Antibody Fv substitutions against a four helix bundle protein

The target is a four helix bundle protein from the Bacteroidota/Chlorobiota group. Its site is a mostly helical surface that mixes charged, polar and hydrophobic side chains.

Target sequence: MSSYKDLDIYQISLSLFLKTHPFTLKLPKHELYELGNQLRRSSDSVNTNIVEGYGRRSYKNDFIKFLVYSEASCLETISHLEKIKVLYPYLSQESEDLLNNYNLLGGKIHSFKEYVRSKWRC

Starting Fv: VH: QVQLQQSGPRLVRPSQTLSLTCAISGDSISDDSYEWSWIRQSPSRGLEWLGRTHYYPSWGNEYAVSVKSRITVNPDTSRNQFTLQLNSVTPEDTALYYCARLGFFDGASYFDYWGQGTLVTVSS VL: QSALTQPASVSGSPGQSITISCTGTSSDIWDANLLTWYQQHPDKAPKVLLYYVSKRASGVSSRFSGSKSGNTASLTISGLQAEDQADYHCSSRANIFTTVFGGGTKLTVL

Predicted structure:
């Protein structure tokens, strides 16, 4: 039986969220509800947009739309990590590592979206 | 149908660069949907993923930690192929080298097409 | 040494069931739901059998089944046949985007 849990991009985005969430707790206290909150929300959105797209998979264009939203959330997450890298030198290596991982995830989401566009049968 | 055809020398001297080519037919190396990898196999190490190239979001590469200081994987869109370069080889690099495509089925990824394999011996 | 551990060899008689294990550390098998099994006959490239632990690739016999418990995945071959004599490799992701293979298991059909 198929599930969104069978998607590589679901598992990867979940794994990255589980690394990103505790990383945000290393930020200064004033960032907890600023950049930290924004980063938690955008990184979670990468994953939940995949789930919502899968739930709409009977409609190919809806599935694709939410995969586009997921890609956009990857870019937003990267933007937050770039700011954290510059603002907080003690986090710069871990921020760079996460940033590179979200860039790769965005590539995989794009690849899956193109697979859905060309091969998905509704 | 997709086919991966390998070429390159089978004997390389220690300290030299191992260079192999994988030619793709039935698909494009710049297809956003796929990733293109080199994998080697030896009795002592079994199968070992070495690295990959991918087209999206821009041409990029990822390499195994064990070889990342010595490896380059290069796409060549004009010839629809990709190459492996492994610098400063030692006899421990003796192996059967495969190129492979990472394919997608129902959102799952696995290596679905493999080249024929090239046994490379590193010896004086 | 490999981040995924398989027994070096297993054997069985025709008609029997056998199981091949693949065990990782929690950090190396973190994406255990992405675990893949490959079959490799002598002088041939590996061929996918199972992906996502238990899903059979197209054309793979229902005699091949997979399961996972904790950090250990298992490939079970029921009704063992002579053509099942091959090497079997597990594969998963490590550090999210890198691929790791187990050391491989040689299956001998007696």
């Amino acid at each position: 039986m198929s599930s969104y849990k069978d998607l590589d991009i679901y598992q990867i985005s979940l794994s990255l969220f589980l690394k990103t969430h505790p990383f945000t707790l290393k930020l200064p206290k004033h960032e907890l509800y600023e950049l930290g909150n924004q980063l938690r929300r955008s990184s979670d959105s990468v994953n939940t947009n995949i789930v919502e797209g899968y739930g709409r998979r009977s409609y190919k264009n809806d599935f694709i739309k939410f995969l586009v939203y997921s890609e956009a959330s990857c870019l937003e997450t990267i933007s937050h990590l770039e700011k954290i890298k510059v603002l907080y030198p003690y986090l710069s290596q871990e921020s760079e590592d996460l940033l590179n991982n979200y860039n790769l995830l965005g590539g995989k989401i794009h690849s899956f979206k193109e697979y859905v566009r060309s091969k998905w049968r509704c | 149908q997709v086919q991966l055809q390998q070429s390159g020398p089978r004997l390389v001297r220690p300290s030299q660069t191992l260079s192999l080519t994988c030619a793709i037919s039935g698909d494009s190396i710049s297809d956003d949907s796929y990733e293109w990898s080199w994998i080697r196999q030896s009795p002592s190490r079994g199968l070992e993923w070495l690295g990959r190239t991918h087209y999206y979001p821009s041409w990029g590469n990822e390499y195994a930690v064990s070889v990342k200081s010595r490896i380059t994987v290069n796409p060549d869109t004009s010839r629809n192929q990709f190459t492996l370069q492994l610098n400063s080889v030692t006899p421990e690099d003796t192996a059967l080298y495969y190129c492979a495509r990472l394919g997608f089925f129902d959102g799952a990824s696995y290596f679905d097409y493999w080249g024929q394999g090239t046994l490379v011996t590193v010896s004086s | 040494q490999s981040a995924l551990t398989q027994p070096a060899s297993v054997s069985g008689s025709p008609g029997q069931s056998i199981t091949i294990s693949c065990t990782g550390t929690s950090s190396d098998i973190w994406d255990a739901n992405l675990l893949t099994w490959y079959q490799q006959h002598p002088d041939k490239a590996p061929k996918v059998l199972l992906y996502y632990v238990s899903k059979r690739a197209s054309g793979v016999s229902s005699r091949f089944s997979g399961s996972k418990s904790g950090n250990t995945a298992s490939l079970t071959i029921s009704g063992l046949q002579a053509e099942d004599q091959a090497d079997y490799h597990c594969s998963s992701r490590a550090n999210i985007f890198t691929t790791v293979f187990g050391g491989g298991t040689k299956l001998t059909v007696l």

Residues are numbered sequentially along each chain, not by an antibody scheme. All structures and outcomes are computed, and none is confirmed by experiment.

1. The first mutant has glutamate in place of heavy-chain Asp32, which hydrogen-bonds to target His110 and Ser111, and threonine in place of light-chain Trp30, which rests against target Ser15 and Lys19. Its predicted grip neither tightens nor loosens appreciably, so the starting Fv remains the working design. The glutamate only lies against His110 and the threonine finds no steady partner, suggesting that the lost contacts are dispensable.

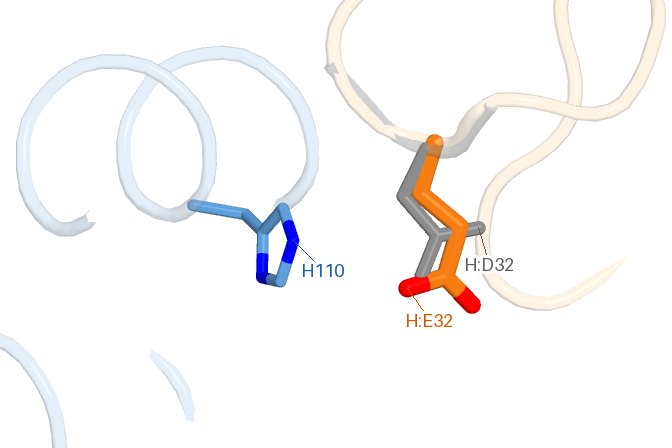
Glutamate (orange) in place of heavy-chain Asp32 (gray, overlaid on the new pose), with target His110 (blue). These views use one predicted model apiece and draw its polar contacts as dashes; the description keeps to bonds found in a majority of the models.

2. Serine goes in place of heavy-chain Asp106, which grazes target Leu7 and Tyr115, and arginine in place of light-chain Lys55, which forms a salt bridge with target Asp6. The modelled interaction keeps about the same strength, and neither substitution is retained. The serine makes a backbone hydrogen bond to Tyr115, while the arginine preserves the salt bridge, as expected of a conserved charge.

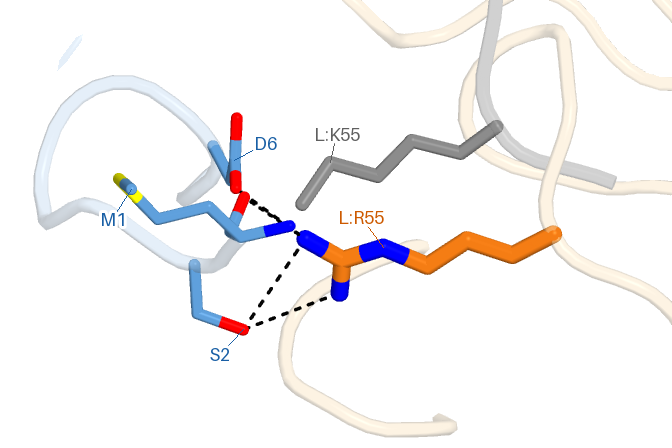
Arginine in place of light-chain Lys55, with target Met1, Ser2 and Asp6.

3. This mutant has serine in place of heavy-chain Asp32, the partner of target His110 and Ser111, and arginine in place of heavy-chain Ser58, which has no steady contact. Our calculations indicate that the pair favors complex formation, and both enter the working design. The new serine only brushes His110, the arginine only brushes target Asn103, and light-chain Arg93 loses its salt bridge to target Asp8. These contacts do not explain the gain.

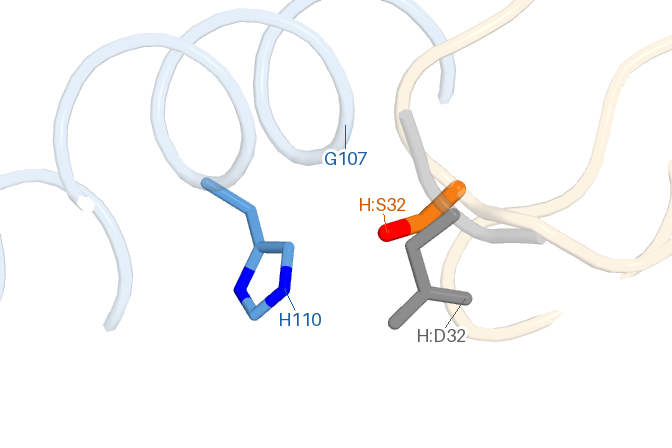
Serine in place of heavy-chain Asp32 (overlaid on the new pose), with target Gly107 and His110.

4. Threonine goes in place of light-chain Phe97, which lies against target Asn101. The predicted grip loosens, and phenylalanine stays. The threonine hydrogen-bonds to Asn101 and touches target Leu104, but in this setting those contacts may not compensate for the lost aromatic ring.

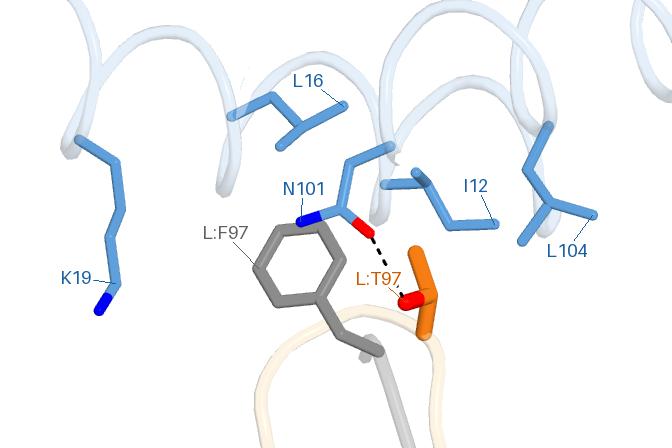
Threonine in place of light-chain Phe97, with target Ile12, Asn101 and Leu104.

5. Aspartate goes in place of heavy-chain Ser109, which hydrogen-bonds to target Asp8 through both backbone and side chain. The modelled interaction loses much of its strength against the working design, and the mutant is dropped. No reliable pose emerges. A likely cause is the exchange of a hydrogen-bond donor for a negative charge beside Asp8.

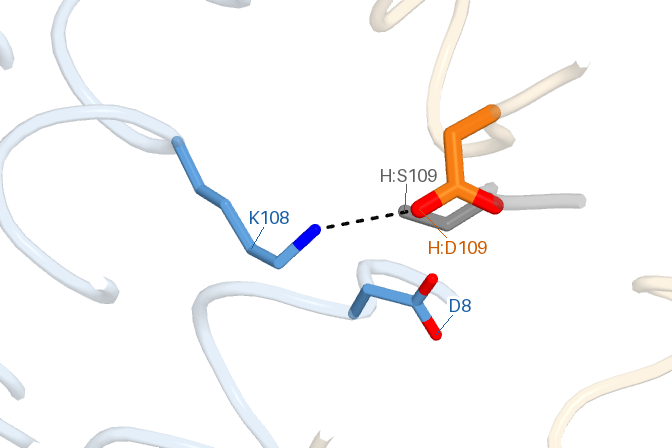
Aspartate in place of heavy-chain Ser109, with target Asp8 and Lys108.

6. This mutant has leucine in place of heavy-chain Arg58, which grazes target Asn103, and aspartate in place of light-chain Arg93, which rests on target Ile12. Our calculations indicate that the pair strongly disfavors complex formation, and neither is kept. The Fv cannot be placed with confidence. Charge reversal near target Asp8 may contribute, although the effects of the two substitutions cannot be separated.

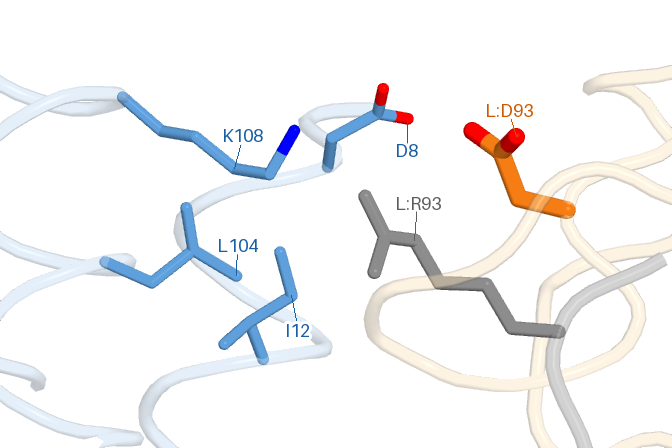
Aspartate in place of light-chain Arg93, with target Asp8, Ile12 and Lys108.

7. Tyrosine goes in place of light-chain Phe97, the neighbor of target Asn101. The predicted grip loosens, leaving the working design unchanged. The tyrosine hydrogen-bonds to the Asn101 backbone and reaches target Ile12 and Leu104. These added contacts do not explain the loss, though burying a hydroxyl may carry a cost.

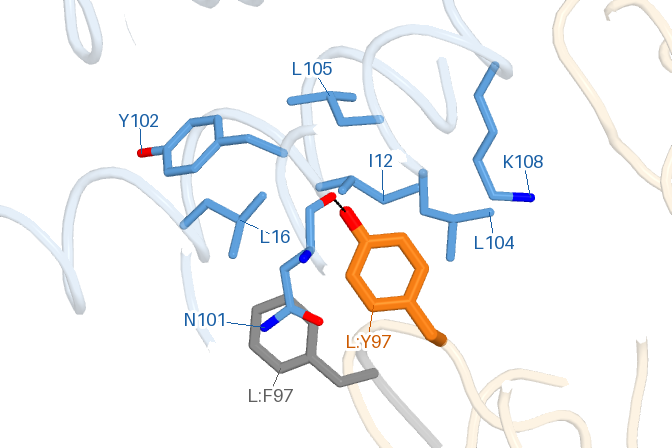
Tyrosine in place of light-chain Phe97, with target Ile12, Asn101 and Leu104.

8. Aspartate goes in place of light-chain Leu34, which sits against target Asp8. The modelled interaction loses strength, and leucine stays. The new carboxylate lies close to that of Asp8, so repulsion is the likely reason.

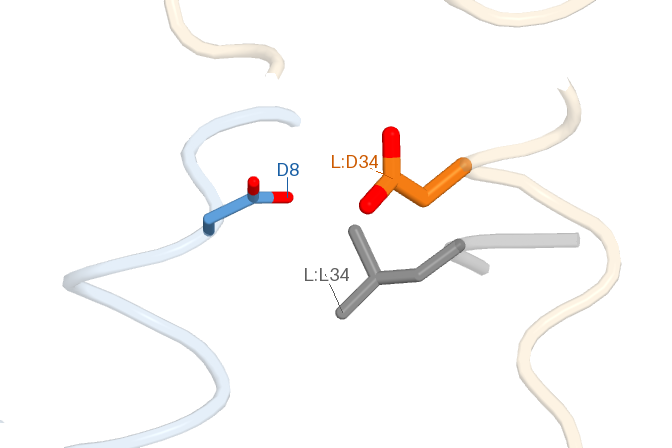
Aspartate in place of light-chain Leu34, with target Asp8.

9. Serines go in place of heavy-chain Pro57 and Gly60, CDR-H2 residues without steady target contacts. Our calculations indicate that the pair favors complex formation, and both join the working design. Each serine hydrogen-bonds to target Asn103, and the one at position 60 also touches target Asn100. Heavy-chain Tyr56 gains contact with target Leu75 and Asn103, while heavy-chain Ser109 loses its backbone bond to target Asp8. Together, the small polar side chains probably anchor CDR-H2 on the helix.

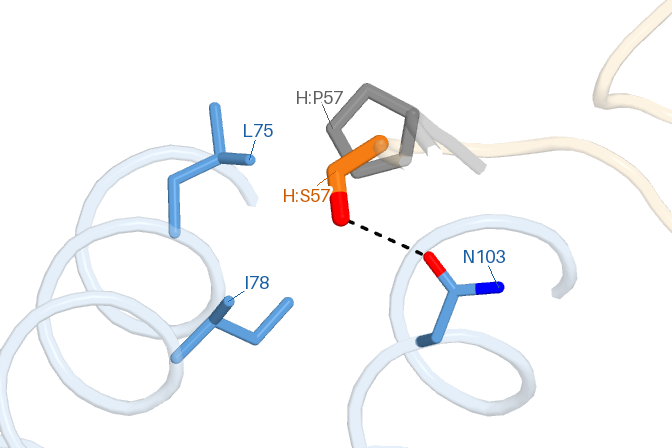
Serine in place of heavy-chain Pro57, with target Leu75, Ile78 and Asn103.

10. Asparagine goes in place of heavy-chain Ser57, which hydrogen-bonds to target Asn103. The predicted grip loosens, and serine stays. The asparagine only skims target Leu75 and Asn103, suggesting that its amide cannot reproduce the bonding geometry of serine and offers little packing in return.

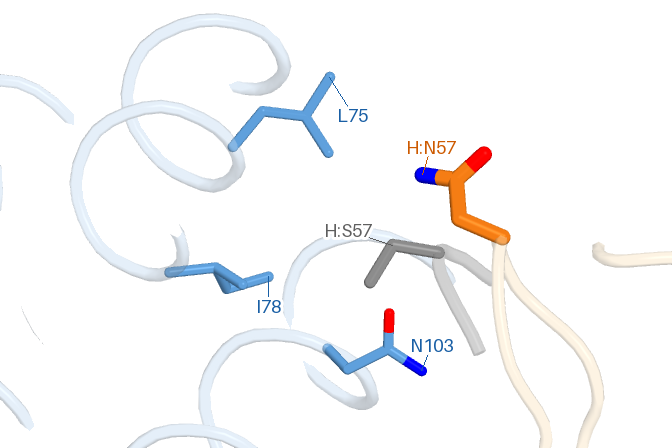
Asparagine in place of heavy-chain Ser57, with target Leu75, Ile78 and Asn103.

11. This mutant has tryptophan in place of heavy-chain Tyr56 and valine in place of light-chain Tyr52. The first tyrosine hydrogen-bonds to target Glu71 and covers target Leu75, Asn103, Gly106 and Gly107; the second bonds to the backbone of target Asp6. The modelled interaction keeps about the same strength, and neither substitution is retained. Tryptophan preserves the Glu71 bond and extends to target Cys74 and Ile78, whereas valine makes no steady contact. A gain and a loss may cancel, or both changes may be neutral.

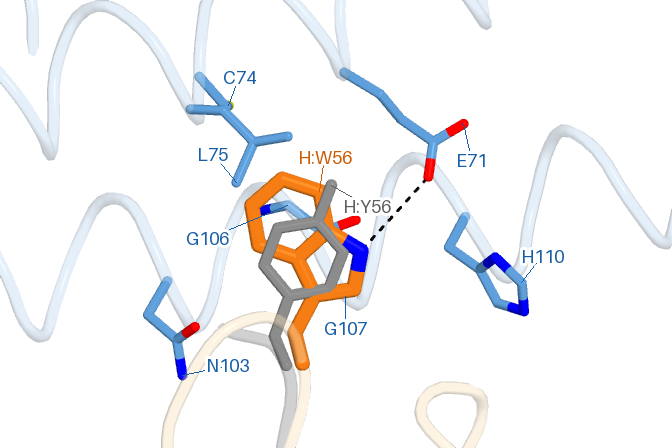
Tryptophan in place of heavy-chain Tyr56, with target Glu71, Cys74, Leu75 and Gly106.

12. Tyrosine goes in place of heavy-chain Ser57, which bonds to target Asn103, and arginine in place of heavy-chain Asp106, which lies against target Tyr115. Our calculations indicate that the pair is roughly neutral toward complex formation, and it is not carried forward. The new tyrosine trades the Asn103 bonds for contact with target Leu75, and the arginine hydrogen-bonds to Tyr115. Either new contact may offset the lost bonds.

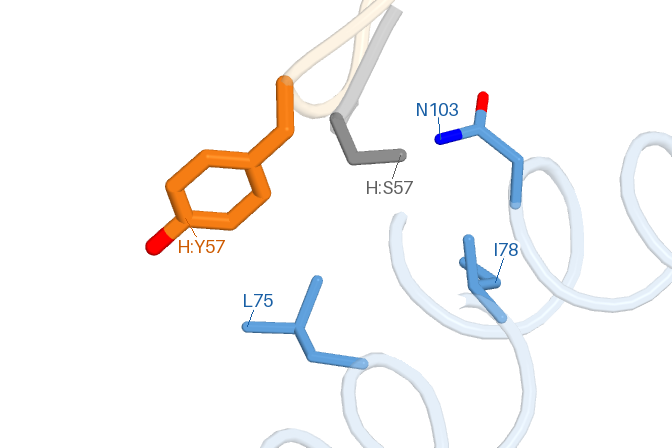
Tyrosine in place of heavy-chain Ser57, with target Leu75, Ile78 and Asn103.

13. Threonine goes in place of light-chain Ile96, which touches target Ile12 and Ser15. The predicted grip is essentially unchanged, and isoleucine stays. Threonine keeps the Ile12 contact and hydrogen-bonds to Ser15, so this partly polar patch seems to accept either branched side chain.

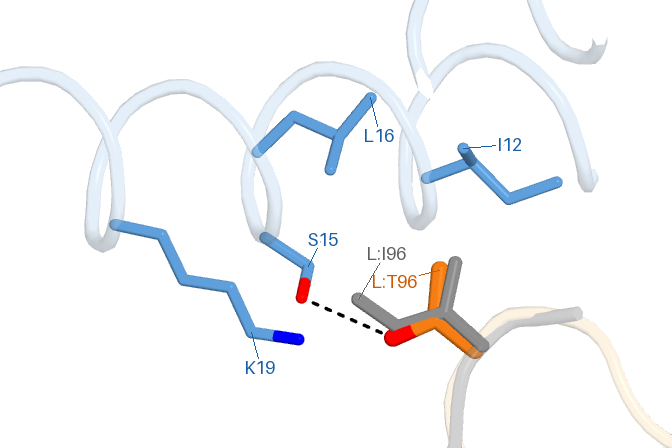
Threonine in place of light-chain Ile96, with target Ile12 and Ser15.

14. Threonine goes in place of light-chain Phe97, which now contacts target Ile12, Asn101 and Leu104. The modelled interaction gains strength over the working design, and the substitution is kept. Threonine touches only Leu104, while light-chain Leu34, Tyr52 and Ile96 gain contacts with target Asp8, Met1 and Leu16, respectively. Only the CDR-H2 serines distinguish this mutant from mutant 4, so they may shift the pose enough for a smaller residue to help the light chain settle.

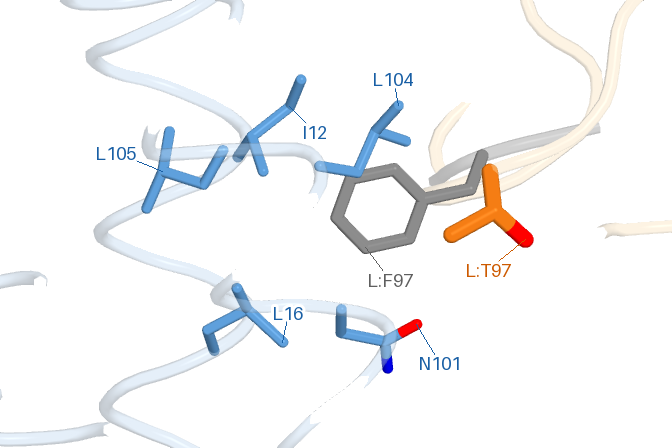
Threonine in place of light-chain Phe97, with target Ile12, Leu16, Asn101 and Leu104.

15. Aspartate goes in place of heavy-chain Ser109, which now hydrogen-bonds to target Lys108. Our calculations indicate that it favors complex formation, and it is kept. Although close to target Asp8, the aspartate forms a salt bridge with Lys108 as heavy-chain Glu35 loses its own, and heavy-chain Phe104 gains contact with target Leu104 and Gly107. In mutant 5 the replaced serine was bonded to Asp8, so the change to a positive partner probably explains the reversal.

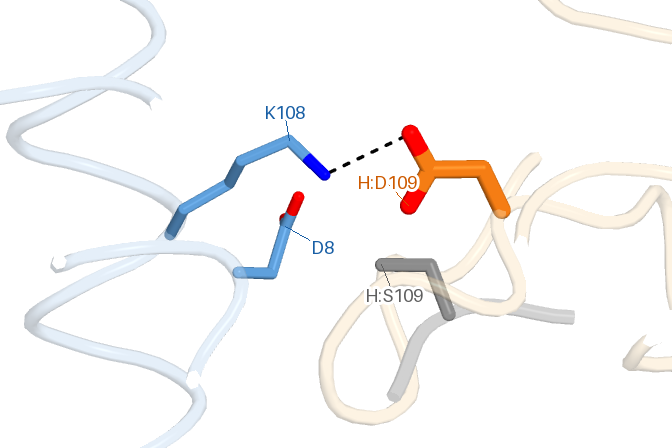
Aspartate in place of heavy-chain Ser109, with target Asp8 and Lys108.

Mutant 15 is the best design overall, with a confidently modelled interface and predicted binding far better than that of the starting Fv. It carries heavy-chain Ser32, Ser57, Arg58, Ser60 and Asp109, and light-chain Thr97.

Final Fv: VH: QVQLQQSGPRLVRPSQTLSLTCAISGDSISDSSYEWSWIRQSPSRGLEWLGRTHYYSRWSNEYAVSVKSRITVNPDTSRNQFTLQLNSVTPEDTALYYCARLGFFDGADYFDYWGQGTLVTVSS VL: QSALTQPASVSGSPGQSITISCTGTSSDIWDANLLTWYQQHPDKAPKVLLYYVSKRASGVSSRFSGSKSGNTASLTISGLQAEDQADYHCSSRANITTTVFGGGTKLTVL

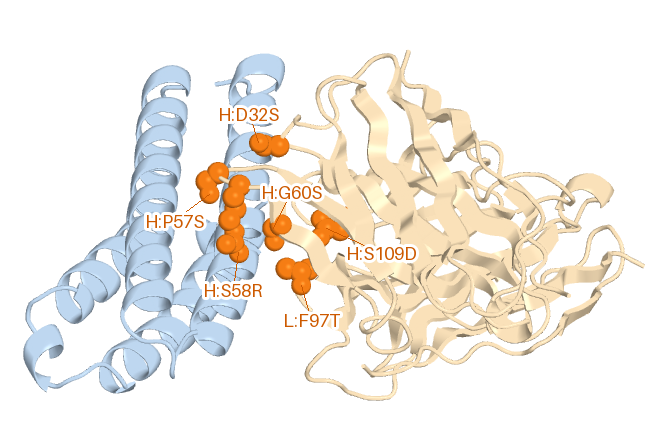
The final complex, with the target pale blue, the binder pale orange and the substituted side chains as orange spheres.

The predictions favor an interface carried mainly by the heavy chain. In CDR-H2, they favor a hydrogen-bonding aromatic residue at position 56, against target Glu71 and Leu75, and serines at 57 and 60, bonded to target Asn103. Heavy-chain Arg58 pairs with target Glu96, although its contribution is never isolated. In CDR-H3, Phe104 covers the helix around target Leu104 and Gly107, and aspartate is favored at heavy-chain 109 once that position engages target Lys108. The light chain suits isoleucine or threonine at 96, beside target Ile12, and threonine at 97 when the CDR-H2 serines are present.

The predictions disfavor asparagine at heavy-chain 57, tyrosine at light-chain 97 in the one setting tested, and above all an acidic residue facing target Asp8 without a positive partner. They also show that a disfavored substitution can become favorable after another loop changes.